Interviewer: The target is an acyl carrier protein from Acidobacteriota: MLSMDQFKNIVADQLGIDPKRIQPDSHMMNDLGADSLAMVNIIAEVESQLDVEFDDLDFDEVQTVSDAYQKMIEEIS

The starting design is a 93-residue minibinder: SDAKLLRAFRVLYRMMRRVRLPADEPRARRLAGLAERLLDHAEERGTLFSREEIEELRRDSRDVRRAAPRDLGVAFRRLARHVERYIRRAERR

Predicted complex (target, then binder):
């Protein structure tokens, strides 16, 4: 199970920012600076911490933290 | 660590497998660029992939970036095949 707080901590660690800056409506790229490399590292870290492999990795249309989180929750089931 | 970097390459490979060409041409080119950035980390560490493997993947990535649209599919699939091969070799070590 992935909590929003766990996801925020992973995002913060990968981006080198304070997790308190991360809100569900924060834009991954525009507000937090997460580019494609950061997104791959975030995915890899989530997979590592939960010991899972995601089947659908189409994150191209992810805009907000909530979008990314929901996509990951859907993949974990 | 090498395990973390290897997992990032595995994520990259799974993203590459979902690219549909010719429709996804911009995504194919973006993933080749991403491969180059991951290769920077692999080269810095020096332990995950051999210098020869890194050089081959860099050549493959450049070929994707430079490919004319009609050549993109062949170049992209070659990059993906080599990425998969080198992931598998690293897993066996």
């Amino acid at each position: 199970m992935l909590s929003m707080d766990q996801f925020k901590n992973i995002v913060a660690d990968q981006l080198g920012i304070d997790p308190k800056r991360i809100q569900p409506d924060s834009h991954m790229m525009n507000d937090l600076g997460a580019d494609s490399l950061a997104m791959v590292n975030i995915i890899a870290e989530v997979e590592s911490q939960l010991d899972v492999e995601f089947d659908d990795l189409d994150f191209d249309e992810v805009q907000t933290v909530s979008d990314a989180y929901q996509k990951m929750i859907e993949e974990i089931s | 660590s090498d395990a973390k970097l290897l997992r990032a390459f595995r994520v990259l490979y799974r993203m590459m497998r979902r690219v549909r060409l010719p429709a996804d041409e911009p995504r194919a080119r973006r993933l080749a660029g991403l491969a180059e950035r991951l290769l920077d980390h692999a080269e810095e560490r020096g332990t995950l992939f051999s210098r020869e493997e890194i050089e081959e993947l860099r050549r493959d990535s450049r070929d994707v970036r430079r490919a004319a649209p009609r050549d993109l599919g062949v170049a992209f699939r070659r990059l993906a095949r080599h990425v998969e091969r080198y992931i598998r070799r690293a897993e066996r070590r």

How does it sit?

Designer: On the binder's first helix, V11 and M15 meet a hydrophobic patch around target V40, while on its second, L34 and L38 rest against target L37. Around them, binder arginines pair with the target's acidic residues. Every structure and outcome here is a computed prediction, untested by experiment. Each trial is compared with the reference, the best design so far.

Interviewer: The first trial changes the binder's R to Q at position 10, R to K at 14, R to I at 18 and L to F at 34. Worth it?

Designer: Probably not; binding is predicted to fall sharply, with no reliable placement on the target. The arginines formed salt bridges to target E53, E47 and D56, respectively. Disrupting those may matter, as may a bulkier residue beside target V40, but the effects can't be separated.

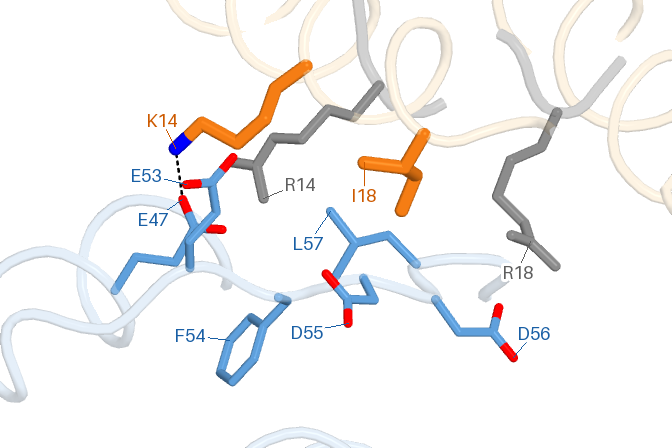
R to K at 14 and R to I at 18 near target E47, E53 and D56, with old side chains gray, new ones orange and target residues blue. Throughout, dashed lines are the polar contacts of just the one model drawn; the text follows the consensus of the predictions, so the two can differ.

Interviewer: Is R to A at position 18 alone likely to strengthen binding?

Designer: No, it's predicted to be neutral. Alanine gives up the salt bridge and packing with target D56, while binder R7 picks up target E45. The D56 pairing looks dispensable.

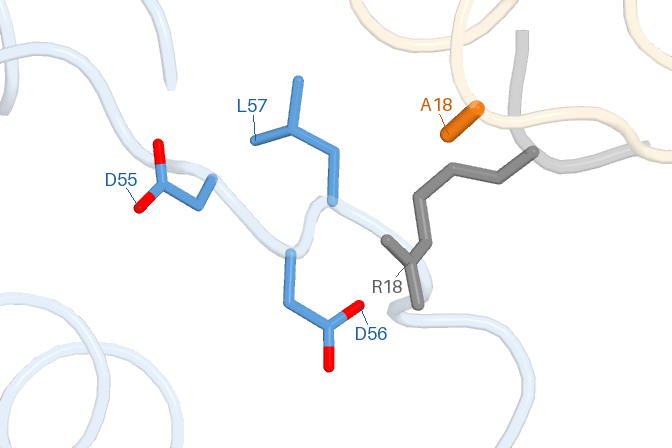
R to A at 18, beside target D55, D56 and L57.

Interviewer: Take K to E at position 4, R to H at 7, M to R at 15 and R to K at 18. Do they damage binding?

Designer: They do; predicted binding suffers badly, and the pose is uncertain. Binder R7 lay against target A44 and S48, and M15 against V40 and L57. Putting charge on that hydrophobic patch is one plausible cost.

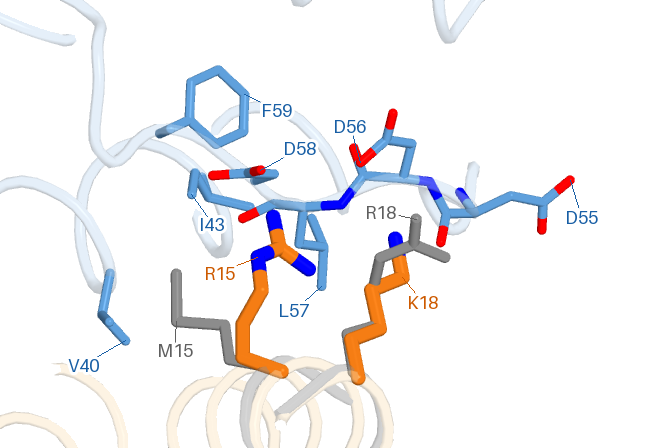
M to R at 15 and R to K at 18, overlaid on the earlier pose near target V40, I43 and D56.

Interviewer: If the binder carried only R to K at position 18, would binding get stronger?

Designer: No, it's expected to stay about the same. Lysine trades the bridge to target D56 for a hydrogen bond to the backbone of D55. So the previous loss probably needed the other edits.

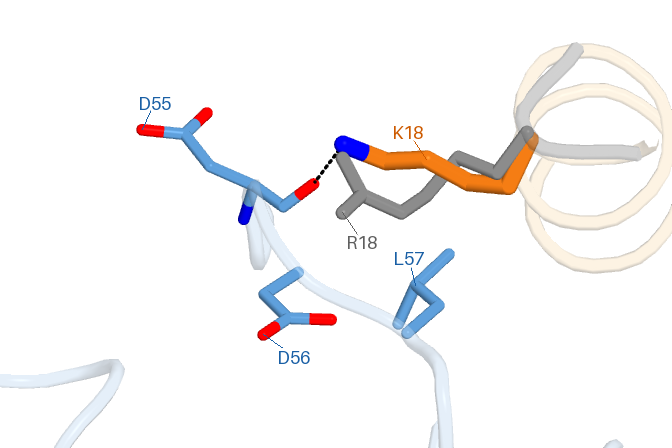
R to K at 18, near target D55 and D56.

Interviewer: Is it true that R to Y at position 37 would leave binding unaffected?

Designer: No, predicted binding drops. Arginine bridged to target D35 and lay against target L37. Tyrosine hydrogen-bonds to D35 and touches S36, but has no charge to offer. The binder also shifts, making some new contacts while V11 leaves target I43 and M15 leaves V40. I infer that the arginine helps seat it.

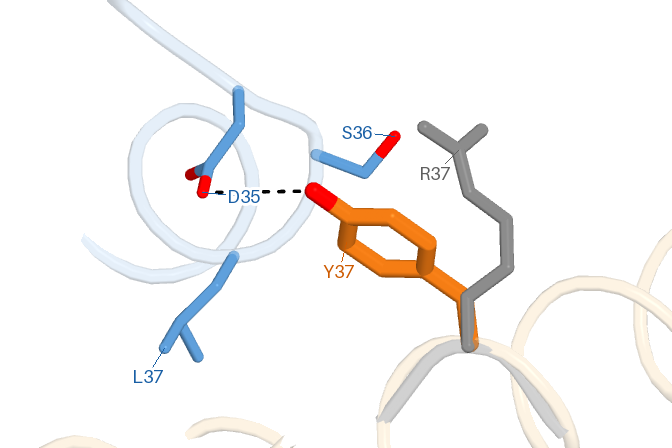
R to Y at 37 near target D35, S36 and L37, with the old binder overlaid on the new pose.

Interviewer: What about R to Y at position 18? Worth it?

Designer: Not for binding; no change is expected. Tyrosine drops target D56, rests on D55 and hydrogen-bonds to its backbone. Small, charged and aromatic side chains all seem acceptable here.

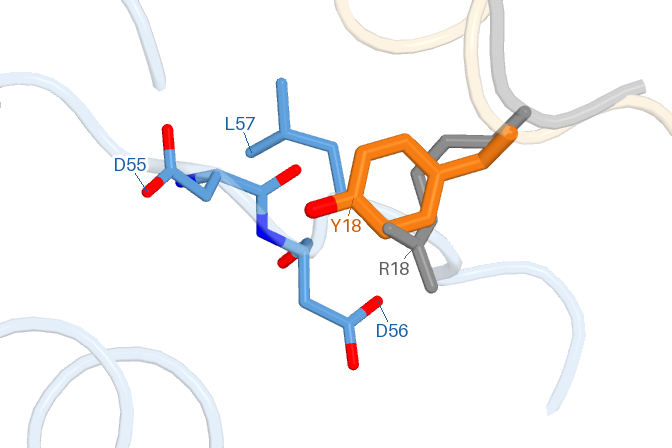
R to Y at 18, alongside target D55 and D56.

Interviewer: Is A to R at position 8 likely to strengthen binding?

Designer: Yes, a gain is predicted. Alanine only grazed target V40, N41 and A44. Arginine's long chain lies against them and hydrogen-bonds to N41, apparently filling underused space. Binder R7 also gains a salt bridge to target E47. This design becomes the reference.

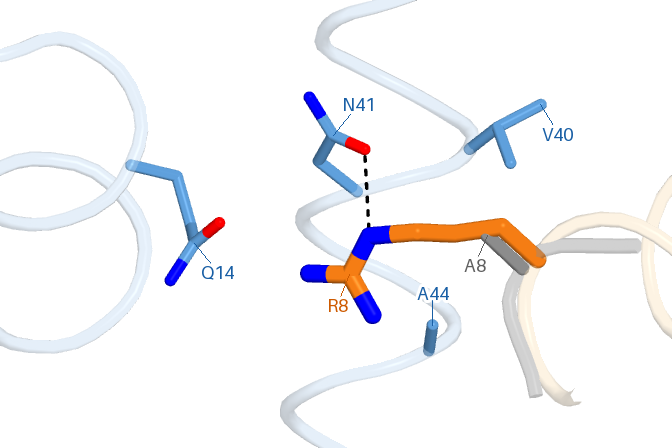
A to R at 8, with target Q14, V40, N41 and A44.

Interviewer: Next come R to M at position 14, R to P at 17, R to Y at 30 and L to F at 38. Do they harm binding?

Designer: They do; the predicted loss is large, with no dependable pose. Binder R14 bridged target E47 and E53 and hydrogen-bonded to the F54 backbone, and R30 paired with target D60. Neither replacement is charged. Position 17 had no stable contact, but proline could disturb its helix.

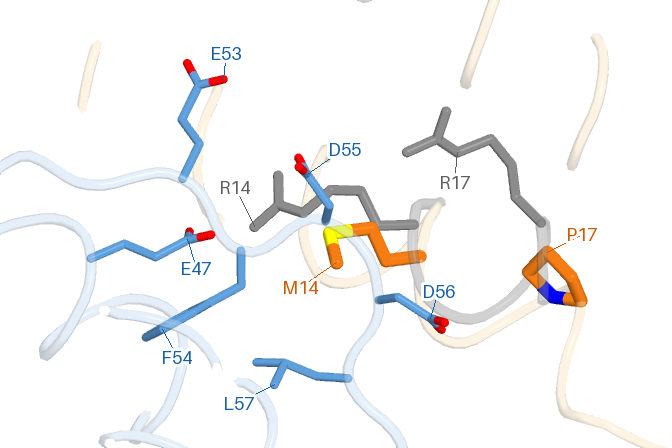
R to M at 14 and R to P at 17, near target E47, E53 and F54.

Interviewer: With R to K at position 8, R to E at 14, M to E at 15 and R to L at 18, would binding get stronger?

Designer: No, it's predicted to weaken greatly, and no convincing arrangement emerges. Glutamate at 14 would face the acids that arginine paired with, and at 15 it would put charge by target V40. Either could hurt, so we can't judge the lysine at 8.

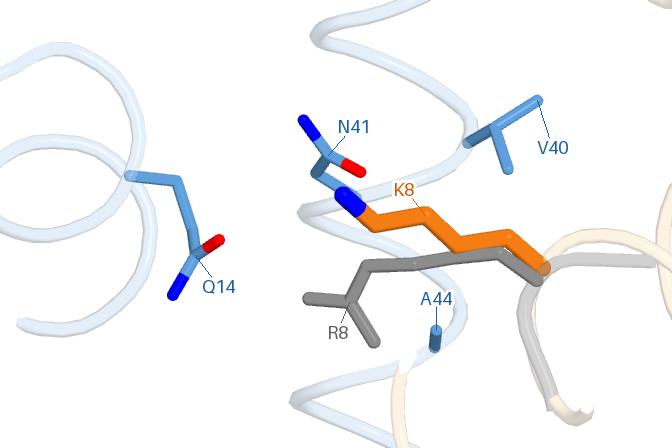
R to K at 8, overlaid on the earlier pose near target V40, N41 and A44.

Interviewer: Would R to S at position 7, M to K at 15, R to Q at 18 and R to N at 27 leave binding unaffected?

Designer: No, computed binding drops steeply, leaving the binder's position unresolved. The arginines paired with target E47, D56, and D58 plus D60. Short neutral replacements can't form salt bridges, and lysine probably suits target V40 less well than methionine did.

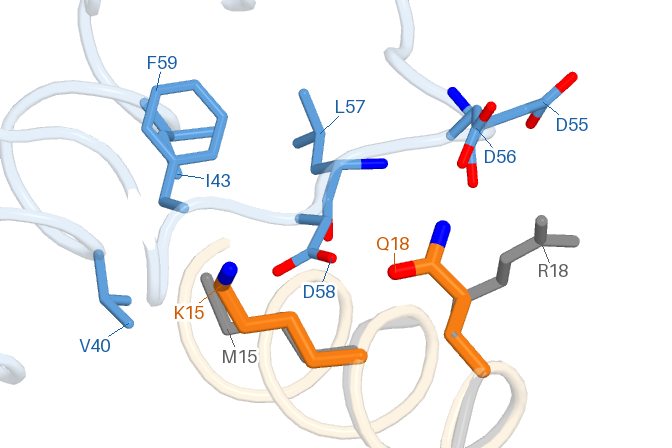
M to K at 15 and R to Q at 18, overlaid on the earlier pose near target V40, I43 and D56.

Interviewer: Consider R to Y at positions 7 and 14, M to I at 15 and L to D at 34. Worth it?

Designer: Probably not; binding is expected to fall a long way, with no trustworthy pose. The tyrosines remove the charges that met target E47, and aspartate puts a negative charge where leucine touched target S36, L37 and V40. No single culprit is established.

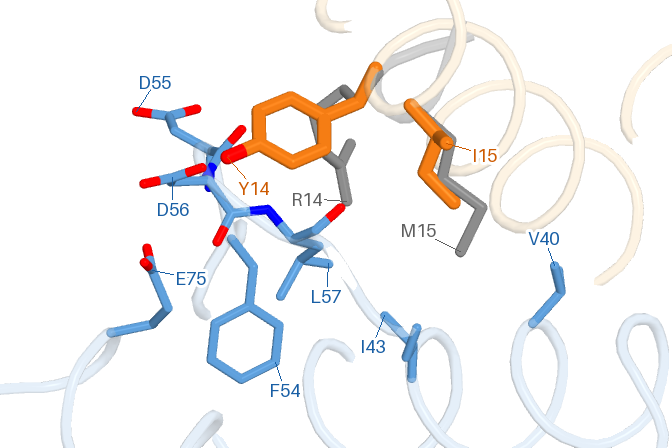
R to Y at 14 and M to I at 15, overlaid on the earlier pose near target V40, I43 and F54.

Interviewer: With R8 now present, is R to A at position 18 likely to strengthen binding?

Designer: No, the prediction is again neutral. The bridge to target D56 goes, and binder R7 lets go of target A44 and E47. Meanwhile, binder R8 hydrogen-bonds to target Q14 and R14 settles against target L57, perhaps compensating.

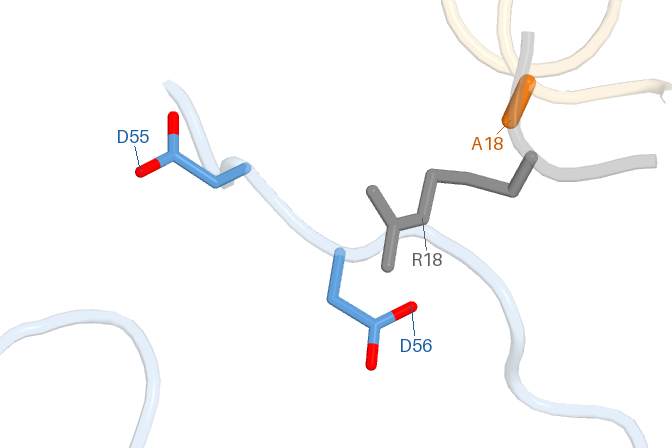
R to A at 18, next to target D55 and D56.

Interviewer: Is binding damaged by R to A at position 8, M to R at 15, R to T at 17 and R to K at 65?

Designer: It is; predicted binding suffers. Alanine at 8 keeps target V40 but loses N41 and A44, undoing the earlier helpful edit. Arginine at 15 leaves V40 for target E47, L57 and the F54 backbone. The binder shifts, and its V11 loses target I43. Positions 17 and 65 stay out of the interface, so I suspect the other edits.

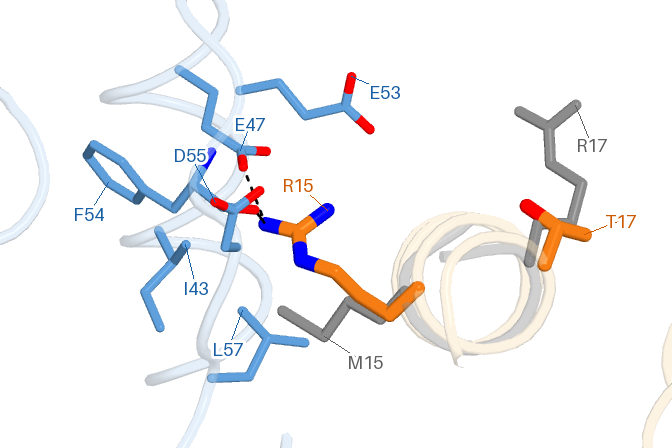
M to R at 15 and R to T at 17 near target E47, F54 and L57, with the old binder overlaid on the new pose.

Interviewer: If the binder carried L to A at position 12, would binding get stronger?

Designer: No, it's predicted to stay about level. Neither side chain touches the target consistently, so there seems little to gain or lose. The reference keeps its leucine.

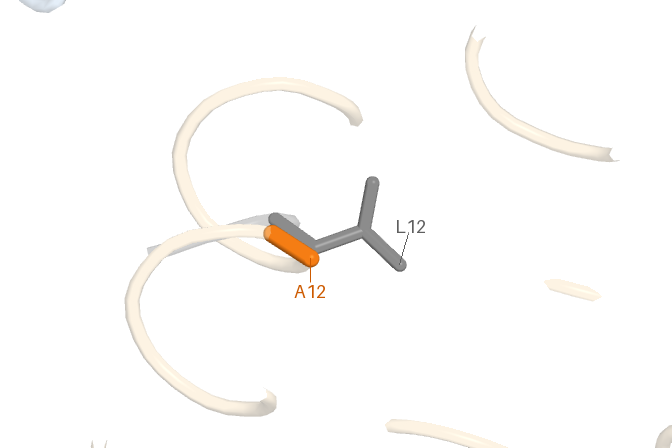
L to A at 12, with no target residue close enough to draw.

Interviewer: Would R to H at position 18, R to E at 27, R to M at 37 and L to V at 38 leave binding unaffected?

Designer: No, predicted binding drops heavily. Glutamate at 27 replaces bridges to target D58 and D60 with a like charge near D60, which binder R30 also releases. Methionine at 37 keeps target L37 but loses D35, and valine hardly reaches L37. Histidine moves from target D56 to L57. Repulsion and lost salt bridges probably contribute.

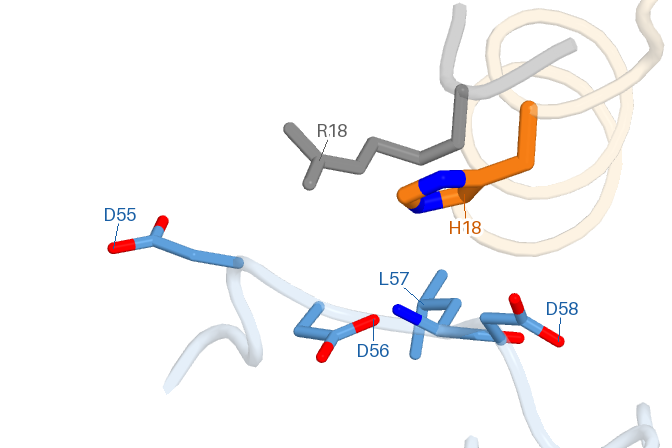
R to H at 18, near target D56, L57 and D58.

Interviewer: And R to M at position 27 on its own? Worth it?

Designer: Probably not; a large fall in binding is predicted. Methionine is long but uncharged, so it loses the bridges to target D58 and D60 and merely brushes D60. Since this edit stands alone, it's good evidence that positive charge matters here.

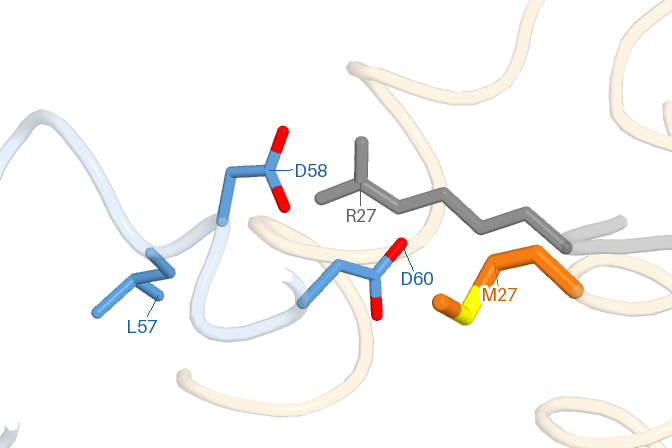
R to M at 27, facing target L57, D58 and D60.

Interviewer: Are R to K at position 10, L to A at 12, L to A at 34 and E to A at 44 likely to strengthen binding?

Designer: Yes, predicted binding improves, and all four are kept. Lysine preserves the bridge to target E53. Binder A12 now touches target V40, while A34 gives up V40 but retains S36 and L37. Binder position 44 stays clear of the target, and R8 loses its packing on target N41 but keeps the hydrogen bond. Smaller side chains may let the helices settle better, but the contacts don't clearly explain the gain, and the edit at 12 was neutral alone.

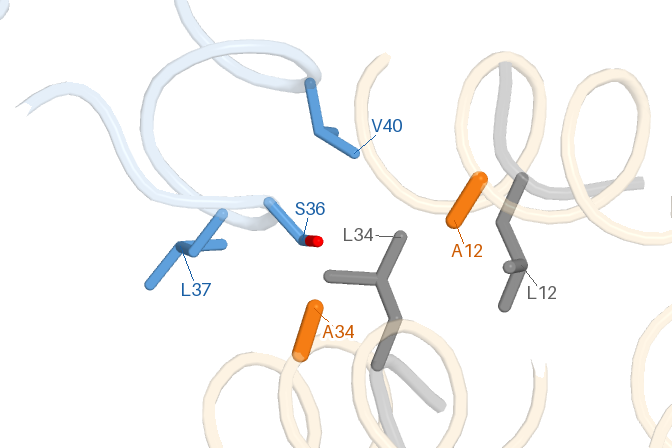
L to A at 34 and at 12, near target S36, L37 and V40.

Interviewer: Which design is best overall?

Designer: That last one, which also carries A to R at position 8. Its interface is confidently modelled, and it's predicted to bind far better than the start.

Its sequence is: SDAKLLRRFKVAYRMMRRVRLPADEPRARRLAGAAERLLDHAEARGTLFSREEIEELRRDSRDVRRAAPRDLGVAFRRLARHVERYIRRAERR

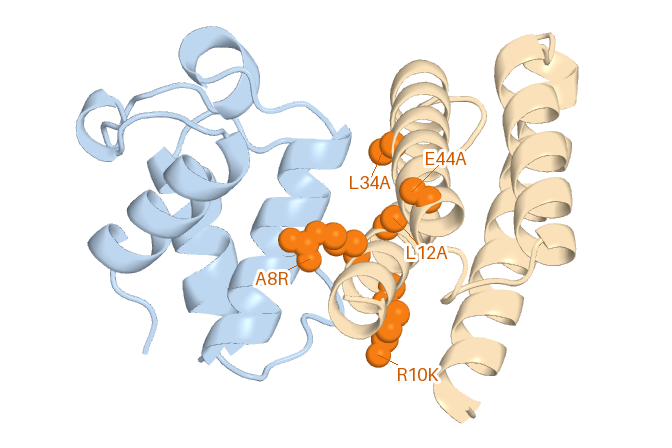
The final complex, with the target pale blue, the binder pale orange and side chains that differ from the start as orange spheres.

Interviewer: So what does this target want from a binder?

Designer: The predictions favor a hydrophobic center ringed by positive charge. Binder V11, A12 and M15 gather around target V40, while A34 and L38 cover target L37. Alanine is enough at 34 in the final combination.

Single edits support arginine at binder position 27 for target D58 and D60, at 37 for target D35, and at 8 to lie along V40 and A44 and hydrogen-bond to N41. Binder R7, K10 and R14 serve target E47 and E53, and R30 serves D60, though these positions were only changed in groups. Position 18 is tolerant.

The predictions argue against removing the charge at 27 or 37 and, less directly, against acids facing the target's acidic surface or charged side chains at 15.